Target: bacterial flavin reductase.

Target sequence: MTRTNRTLVIYAHPYTGSFNHAVLEATTTALDKANRPYDVIDLYADGFDPRYTVEELALFSDGGTLDPLVTRYQELIKGAARLIVITPIWWNDLPGMLKGFFDKVMKQKWAYDPTPSGVKGRLTHIEQMLVLTTSTSPTWYMRYLAGNAMGSVFLGATAKQLGIQRRRWINFGQVGKDGEAGDRRRADHLQKVGHLVAA

Starting minibinder sequence: DEFLDLDYDEETEKLDKKISKAFKVVRKVVKKGKKNGDDEIIKKALKDFKKILKKNIKDKVDEEEFDEGAKELEKELDSL

In silico complex, binder last:
Amino acid sequence: MTRTNRTLVIYAHPYTGSFNHAVLEATTTALDKANRPYDVIDLYADGFDPRYTVEELALFSDGGTLDPLVTRYQELIKGAARLIVITPIWWNDLPGMLKGFFDKVMKQKWAYDPTPSGVKGRLTHIEQMLVLTTSTSPTWYMRYLAGNAMGSVFLGATAKQLGIQRRRWINFGQVGKDGEAGDRRRADHLQKVGHLVAA
Amino acid sequence: DEFLDLDYDEETEKLDKKISKAFKVVRKVVKKGKKNGDDEIIKKALKDFKKILKKNIKDKVDEEEFDEGAKELEKELDSL
């Protein structure tokens, strides 16, 4: 079940008109052009439920799930060597939908094992996680003044604890800026995304 | 717009914390300087902050990314 270069794209935005969708299209276009095999999880289109029930929570410690989407997502992650996460930043952090994806998918005995000093991640087959985000706030505000949840927590703690090797975060701040300068910035970012994804 | 487009490893995490700490310290000095009408302490604080940025990140990003990022941070500090 080893994958040589299969990429899993995890996409978390409900609106196809958003710049996040343009980032998804640039990503899949670049993967297609590079002849790189990939799968896409579109959390909103799948109707994923980010909530634990009492019954689902009872299965956490044994790596089990009652949610067929969680089963499918776990299979896709096991078959991937690379993750690309495409998401807006809402309130300096992951949207609830994507947070719930991590809450329910990354079960004990499936994604990690507890140790006396913390956890040992099982997702060591994931060679890279590339996190492509958008925000209304500038990147420096979130990174240096608002606690750096994406860097310190999501990449530096959560993803590291899961055993994911290389972790990279690229944010496109001030995503709603209008005018020719804003349009140019968005186009330049999509070109950068294409190059990063195909590399 | 991306200031530190680097792999997020232990070195980058330490760098982020160092920049964050320096930025917060400089914000306090600039705010107090404006309250007290002390333009010289404000000028020195902004200069010292730019030195910290140059010392720690200049060689880790291309020159244009550094200049744009540094300019954005200085503008925020100057707007206090």

All structures and outcomes below were computed, and none rests on a binding measurement.

## Step 1: Glu68Phe

Glu68, in helix 3 of the binder, had no stable contact with the target. With Glu68Phe, predicted binding was reduced. The ring reached target Pro138 and Gln174, but the binder shifted and its Glu72 and Glu76 left target Trp140, which may have outweighed the gain. The starting design remained the baseline.

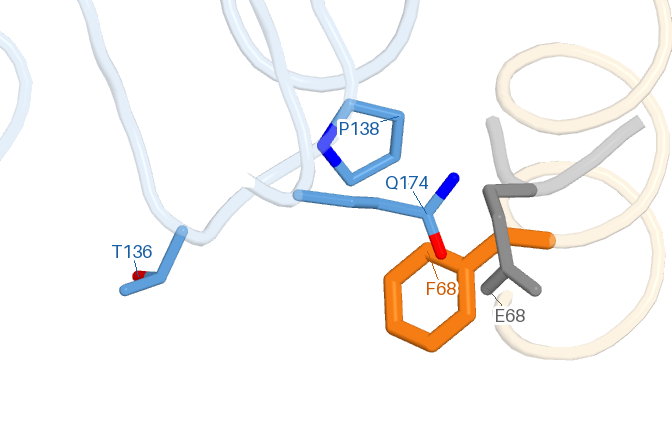
Glu68Phe near target Pro138 and Gln174, with the old binder superposed on the new pose (old side chain gray, new orange, target residues blue). Here and below, any dashes link polar atoms that lie close in one sampled model; some don't hold up in repeat predictions, and the text doesn't count them.

## Step 2: Asp16Glu

In binder helix 1, Asp16 lay against target Arg143 and Tyr144, forming a salt bridge with Arg143 and a hydrogen bond with Asn148. Asp16Glu greatly reduced predicted binding and was dropped. The variant could not be placed reliably on the target. Since the charge was conserved, the extra methylene group was the likely cause.

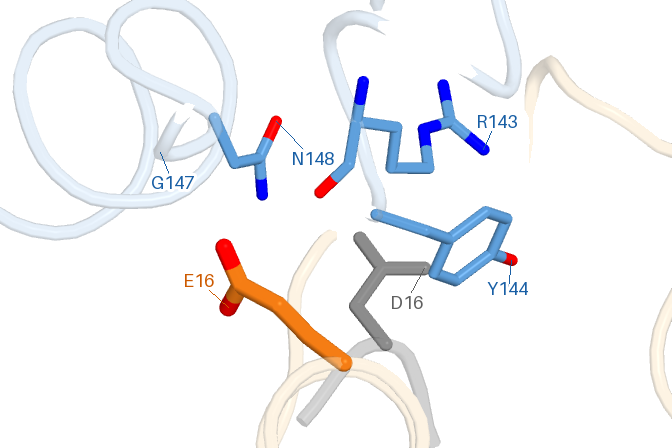
Asp16Glu with target Arg143, Tyr144 and Asn148.

## Step 3: Glu72Met

Binder Glu72, in helix 3, rested against target Trp140. The modelled interface improved with Glu72Met, which became the baseline. Met72 settled against target Pro138 and Tyr141, rings that plausibly suit a nonpolar chain better than a carboxylate. The pose shifted, bringing binder Leu53 and Ile57 onto Trp140 and Phe23 onto Tyr144, while Leu73 left Trp140.

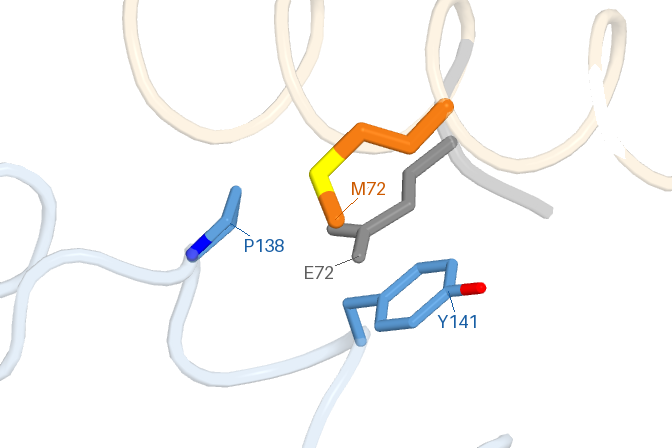
Glu72Met beside target Pro138 and Tyr141, with the old binder superposed on the new pose.

## Step 4: Asp7Glu/Lys60Tyr/Glu65Gln

Among the binder's loop residues, Asp7 only grazed target Arg167 and Arg168, and Lys60 had no lasting contact. Glu65, in helix 3, touched target Pro138 and hydrogen-bonded to Thr139, Gly173 and Trp140. Together the mutations reduced predicted binding and were not kept. Glu7 formed a salt bridge with target Arg166 and Tyr60 stayed unengaged, while Gln65 retained only its backbone bond to Trp140. Loss of the Glu65 network was a plausible cause, although that mutation was not isolated.

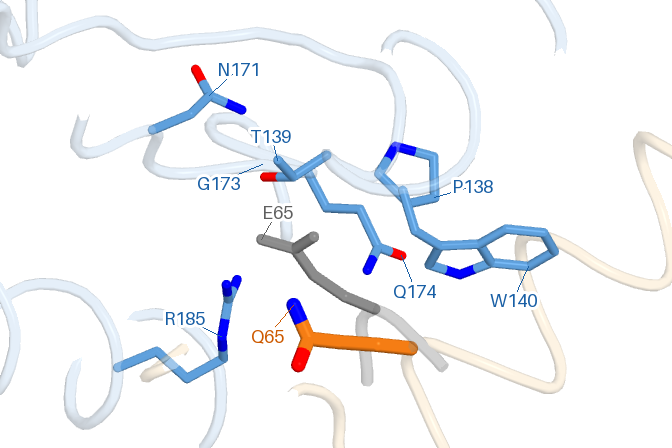
Glu65Gln with target Pro138, Thr139, Trp140 and Gly173.

## Step 5: Leu73Ile

Leu73, in binder helix 3, contacted target Leu145. The modelled interface deteriorated with Leu73Ile, and the baseline stood. Ile73 touched both Leu145 and Trp140, but binder Phe23 lost Trp140 and Glu68 lost Pro138. The altered side-chain shape may have disturbed neighboring packing.

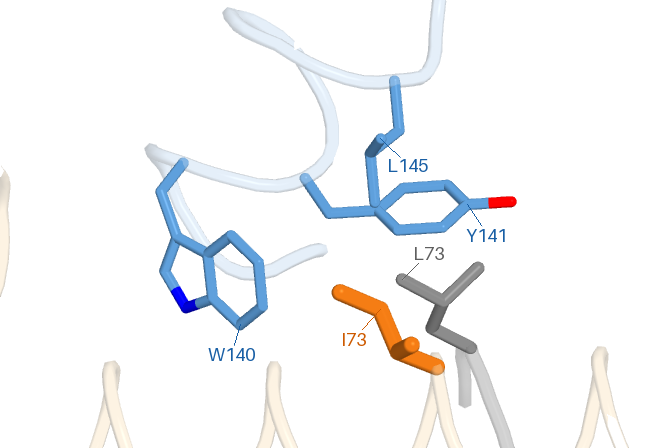
Leu73Ile among target Trp140, Tyr141 and Leu145.

## Step 6: Glu64Leu

Binder Glu64, in helix 3, lay against target Gln174, Lys177 and Arg185, with a hydrogen bond to Gln174 and a salt bridge to Lys177. Predicted binding was greatly improved by Glu64Leu, which was carried forward. Leucine gave up the polar bonds but kept the same neighbors, and binder Glu10 gained a salt bridge with target Lys160. These long target side chains have aliphatic stems, and covering them may have been worth more than polar bonds that compete with water.

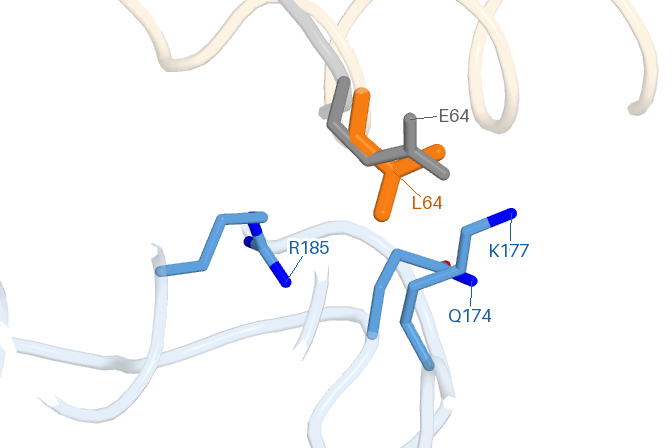
Glu64Leu with target Gln174, Lys177 and Arg185.

## Step 7: Ile57Thr

From binder helix 2, Ile57 contacted target Trp140 and Tyr144. Ile57Thr caused a large deterioration of the modelled interface and was discarded. Thr57 merely brushed Tyr144, and binder Leu4 and Asp5 also lost contacts. A smaller, polar side chain probably left the aromatic patch poorly covered.

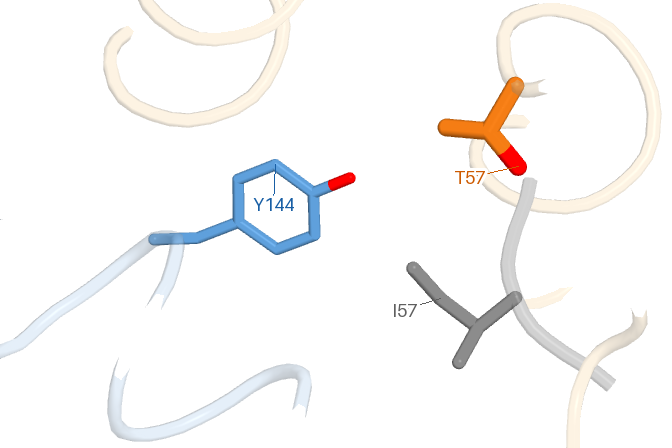
Ile57Thr near target Tyr144, with the old binder superposed on the new pose.

## Step 8: Phe23Met/Glu68Lys/Glu76Tyr

Phe23, in binder helix 1, spanned target Trp140, Tyr144 and Leu145. In helix 3, Glu68 touched target Gln174 and Glu76 hydrogen-bonded to Tyr141. Predicted binding fell sharply with this combination, leaving the baseline in place. In a shifted pose, Met23 lost Trp140, Lys68 disengaged, and Tyr76 moved onto Trp140 and Leu145. Binder Leu53 also left Trp140. Rearranged packing around this tryptophan may have contributed, but no single mutation could be held responsible.

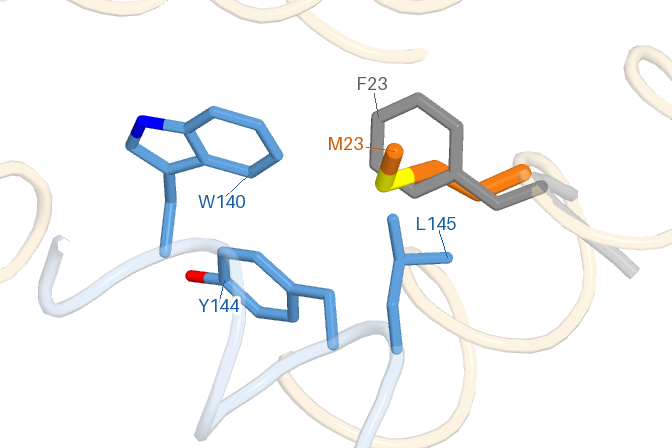
Phe23Met with target Trp140, Tyr144 and Leu145.

## Step 9: Asp16Glu

Asp16Glu was applied to the current baseline, where binder Asp16 still engaged target Arg143, Tyr144 and Asn148. The modelled interface deteriorated markedly, and aspartate was retained. Glu16 reproduced the local interactions, but hydrogen bonds were lost from binder Tyr8 to target Arg167 and from binder Ser20 to the Tyr144 backbone. Accommodating the longer chain apparently came at its neighbors' expense.

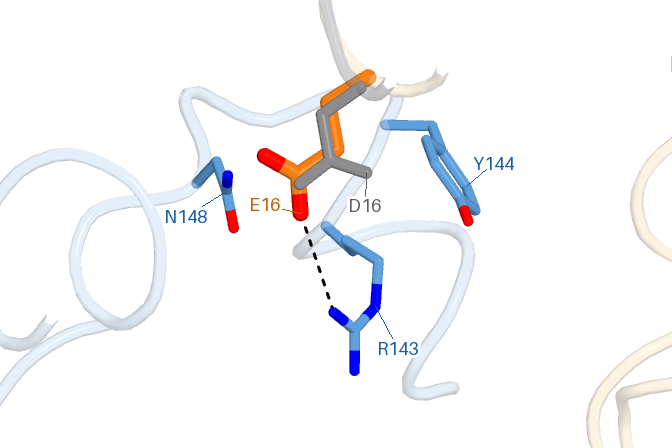
Asp16Glu beside target Arg143, Tyr144 and Asn148.

## Step 10: Phe3Leu/Leu6Val/Ile41Ala

In the binder's N-terminal loop, Phe3 had no persistent target contact and Leu6 only skimmed target Arg168. Ile41, in helix 2, was likewise unengaged. These mutations improved predicted binding and together formed the new baseline. Leu3 reached target Tyr144, while Val6 and Ala41 remained as uninvolved as their predecessors. Extra cover for Tyr144 may have helped, though the individual contributions were not separated.

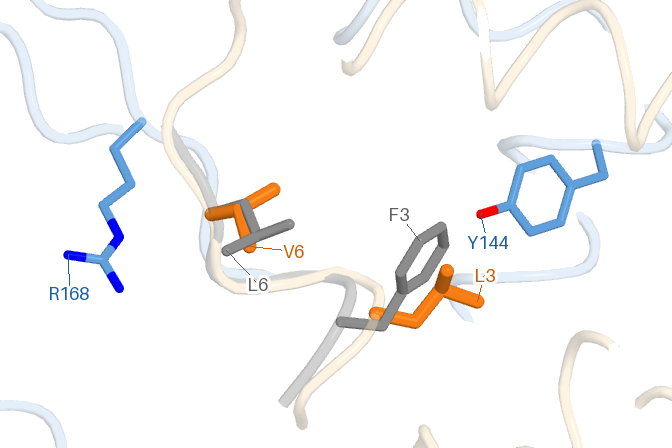
Phe3Leu/Leu6Val with target Tyr144 and Arg168.

## Step 11: Asp16Glu

With the N-terminal loop altered, binder Asp16 had kept its contacts with target Arg143, Tyr144 and Asn148. Asp16Glu again produced a large reduction in predicted binding and was rejected. Glu16 held the same partners, but the Tyr8 and Ser20 bonds lost in step 9 were lost here too. The recurrence suggested that this site required a precise side-chain length.

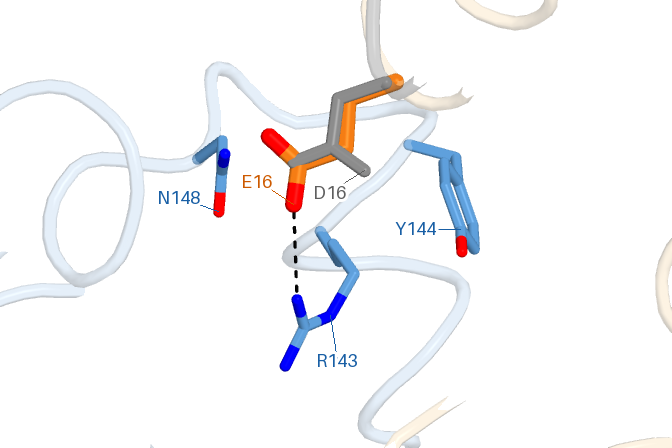
Asp16Glu shown against target Arg143, Tyr144 and Asn148.

## Step 12: Phe23Tyr

Binder Phe23 lay across target Trp140, Tyr144 and Leu145. Predicted binding was reduced by Phe23Tyr, so phenylalanine stayed. Tyr23 touched only Leu145, and binder Leu4 lost its hold on Trp140 and its backbone bond to Arg143. Like methionine in step 8, tyrosine failed to reach Trp140, suggesting that the patch was best matched by an unsubstituted ring.

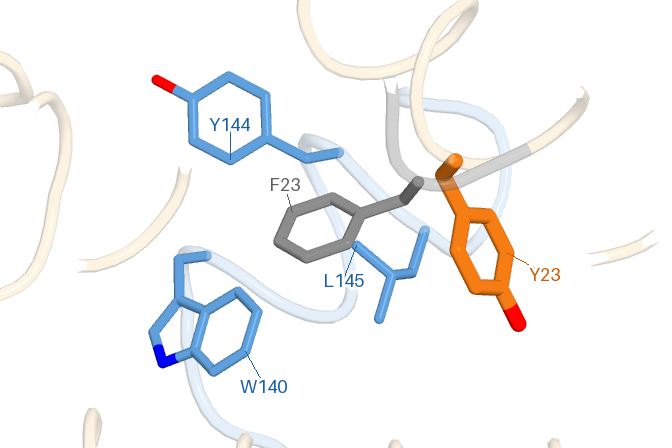
Phe23Tyr among target Trp140, Tyr144 and Leu145.

## Step 13: Phe66Tyr

Phe66, in binder helix 3, made only marginal contact with target Trp140. The modelled interface deteriorated severely with Phe66Tyr, which was not adopted. No dependable binding pose emerged. So minor a contact did not explain the result, although the added hydroxyl might have disturbed the binder's own packing.

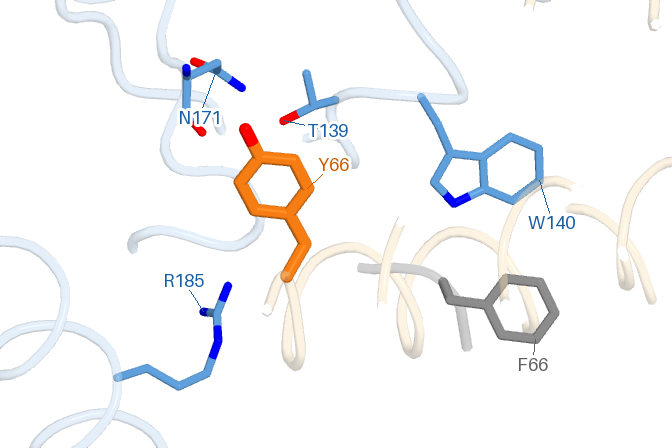
Phe66Tyr near target Thr139, Trp140, Asn171 and Arg185, with the variant superposed on the earlier design's pose.

## Step 14: Leu4Asn/Asp7Glu/Leu73Met

Binder Leu4 nestled against target Thr139, Trp140, Arg143 and Tyr144, and its backbone hydrogen-bonded to Arg143. Binder Asp7 formed a salt bridge with target Arg166, and Leu73 touched Leu145. The combination greatly reduced predicted binding and was set aside. In a different pose, Asn4 was detached, Glu7 kept its salt bridge and added backbone bonds to target Arg167 and Trp169, and Met73 met target Trp91. Losing the Leu4 anchor may have let the binder relocate, but that mutation was not tested alone.

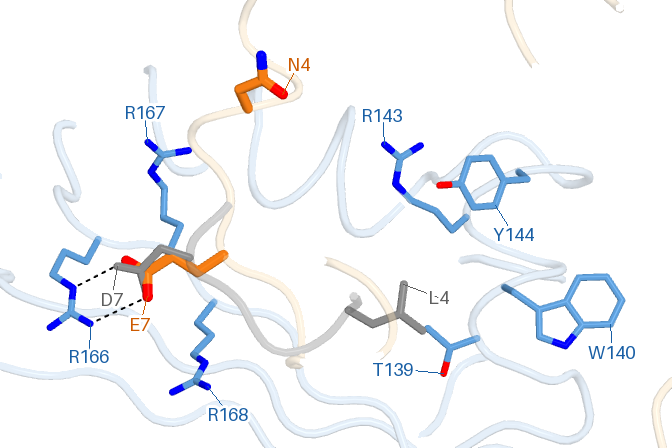
Leu4Asn/Asp7Glu with target Thr139, Trp140, Arg143, Tyr144 and Arg166 to Arg168.

## Step 15: Leu73Met

Here only binder Leu73, which rested against target Leu145, was mutated. Leu73Met reduced predicted binding, though less than the combination in step 14, and was not retained. Met73 kept Leu145, but binder Leu4 lost Trp140, Tyr144 and its backbone bond to Arg143. As with isoleucine, the local contact survived while others failed, suggesting that leucine's shape supported the surrounding packing.

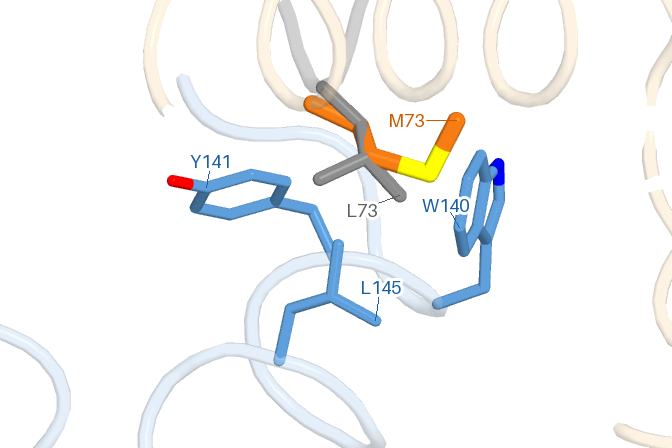
Leu73Met with target Trp140, Tyr141 and Leu145.

## Final design

The best design was the baseline from step 10, carrying Phe3Leu/Leu6Val/Ile41Ala/Glu64Leu/Glu72Met. Its interface was modelled with confidence, and its predicted binding was greatly improved over the start.

Final sequence: DELLDVDYDEETEKLDKKISKAFKVVRKVVKKGKKNGDDEAIKKALKDFKKILKKNIKDKVDELEFDEGAKMLEKELDSL

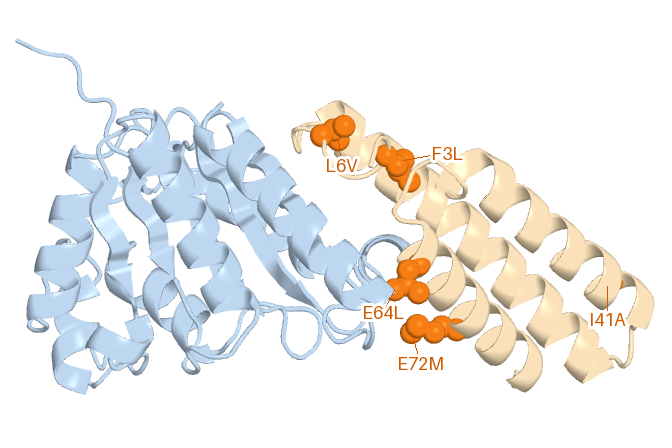
The final complex, with the target pale blue, the binder pale orange and side chains that differ from the start as orange spheres.

The predictions favored close nonpolar coverage of target Trp140, Tyr144 and Leu145, supplied by binder Leu3, Leu4, Ile19, Phe23, Leu53, Ile57 and Leu73. At the edges, they preferred nonpolar residues to glutamate: Met72 against target Pro138 and Tyr141, and Leu64 along Gln174, Lys177 and Arg185.

Among polar contacts, they favored the short carboxylate of binder Asp16 at target Arg143 and Asn148, and probably Glu65 at Thr139 and Gly173. Binder Tyr8 bonded to target Asn148 and Arg167, and Ser20 to the Tyr144 backbone. Binder Asp5, Asp7 and Asp62 paired with target Lys192, Arg166 and Arg185, respectively. None of these last five positions was mutated on its own.

The predictions argued against lengthening binder Asp16, placing a small polar residue at position 57, adding a hydroxyl to Phe23 or Phe66, putting phenylalanine at position 68, or replacing Leu73 with isoleucine or methionine. Even conservative mutations that kept their own contacts were disfavored when contacts elsewhere were lost.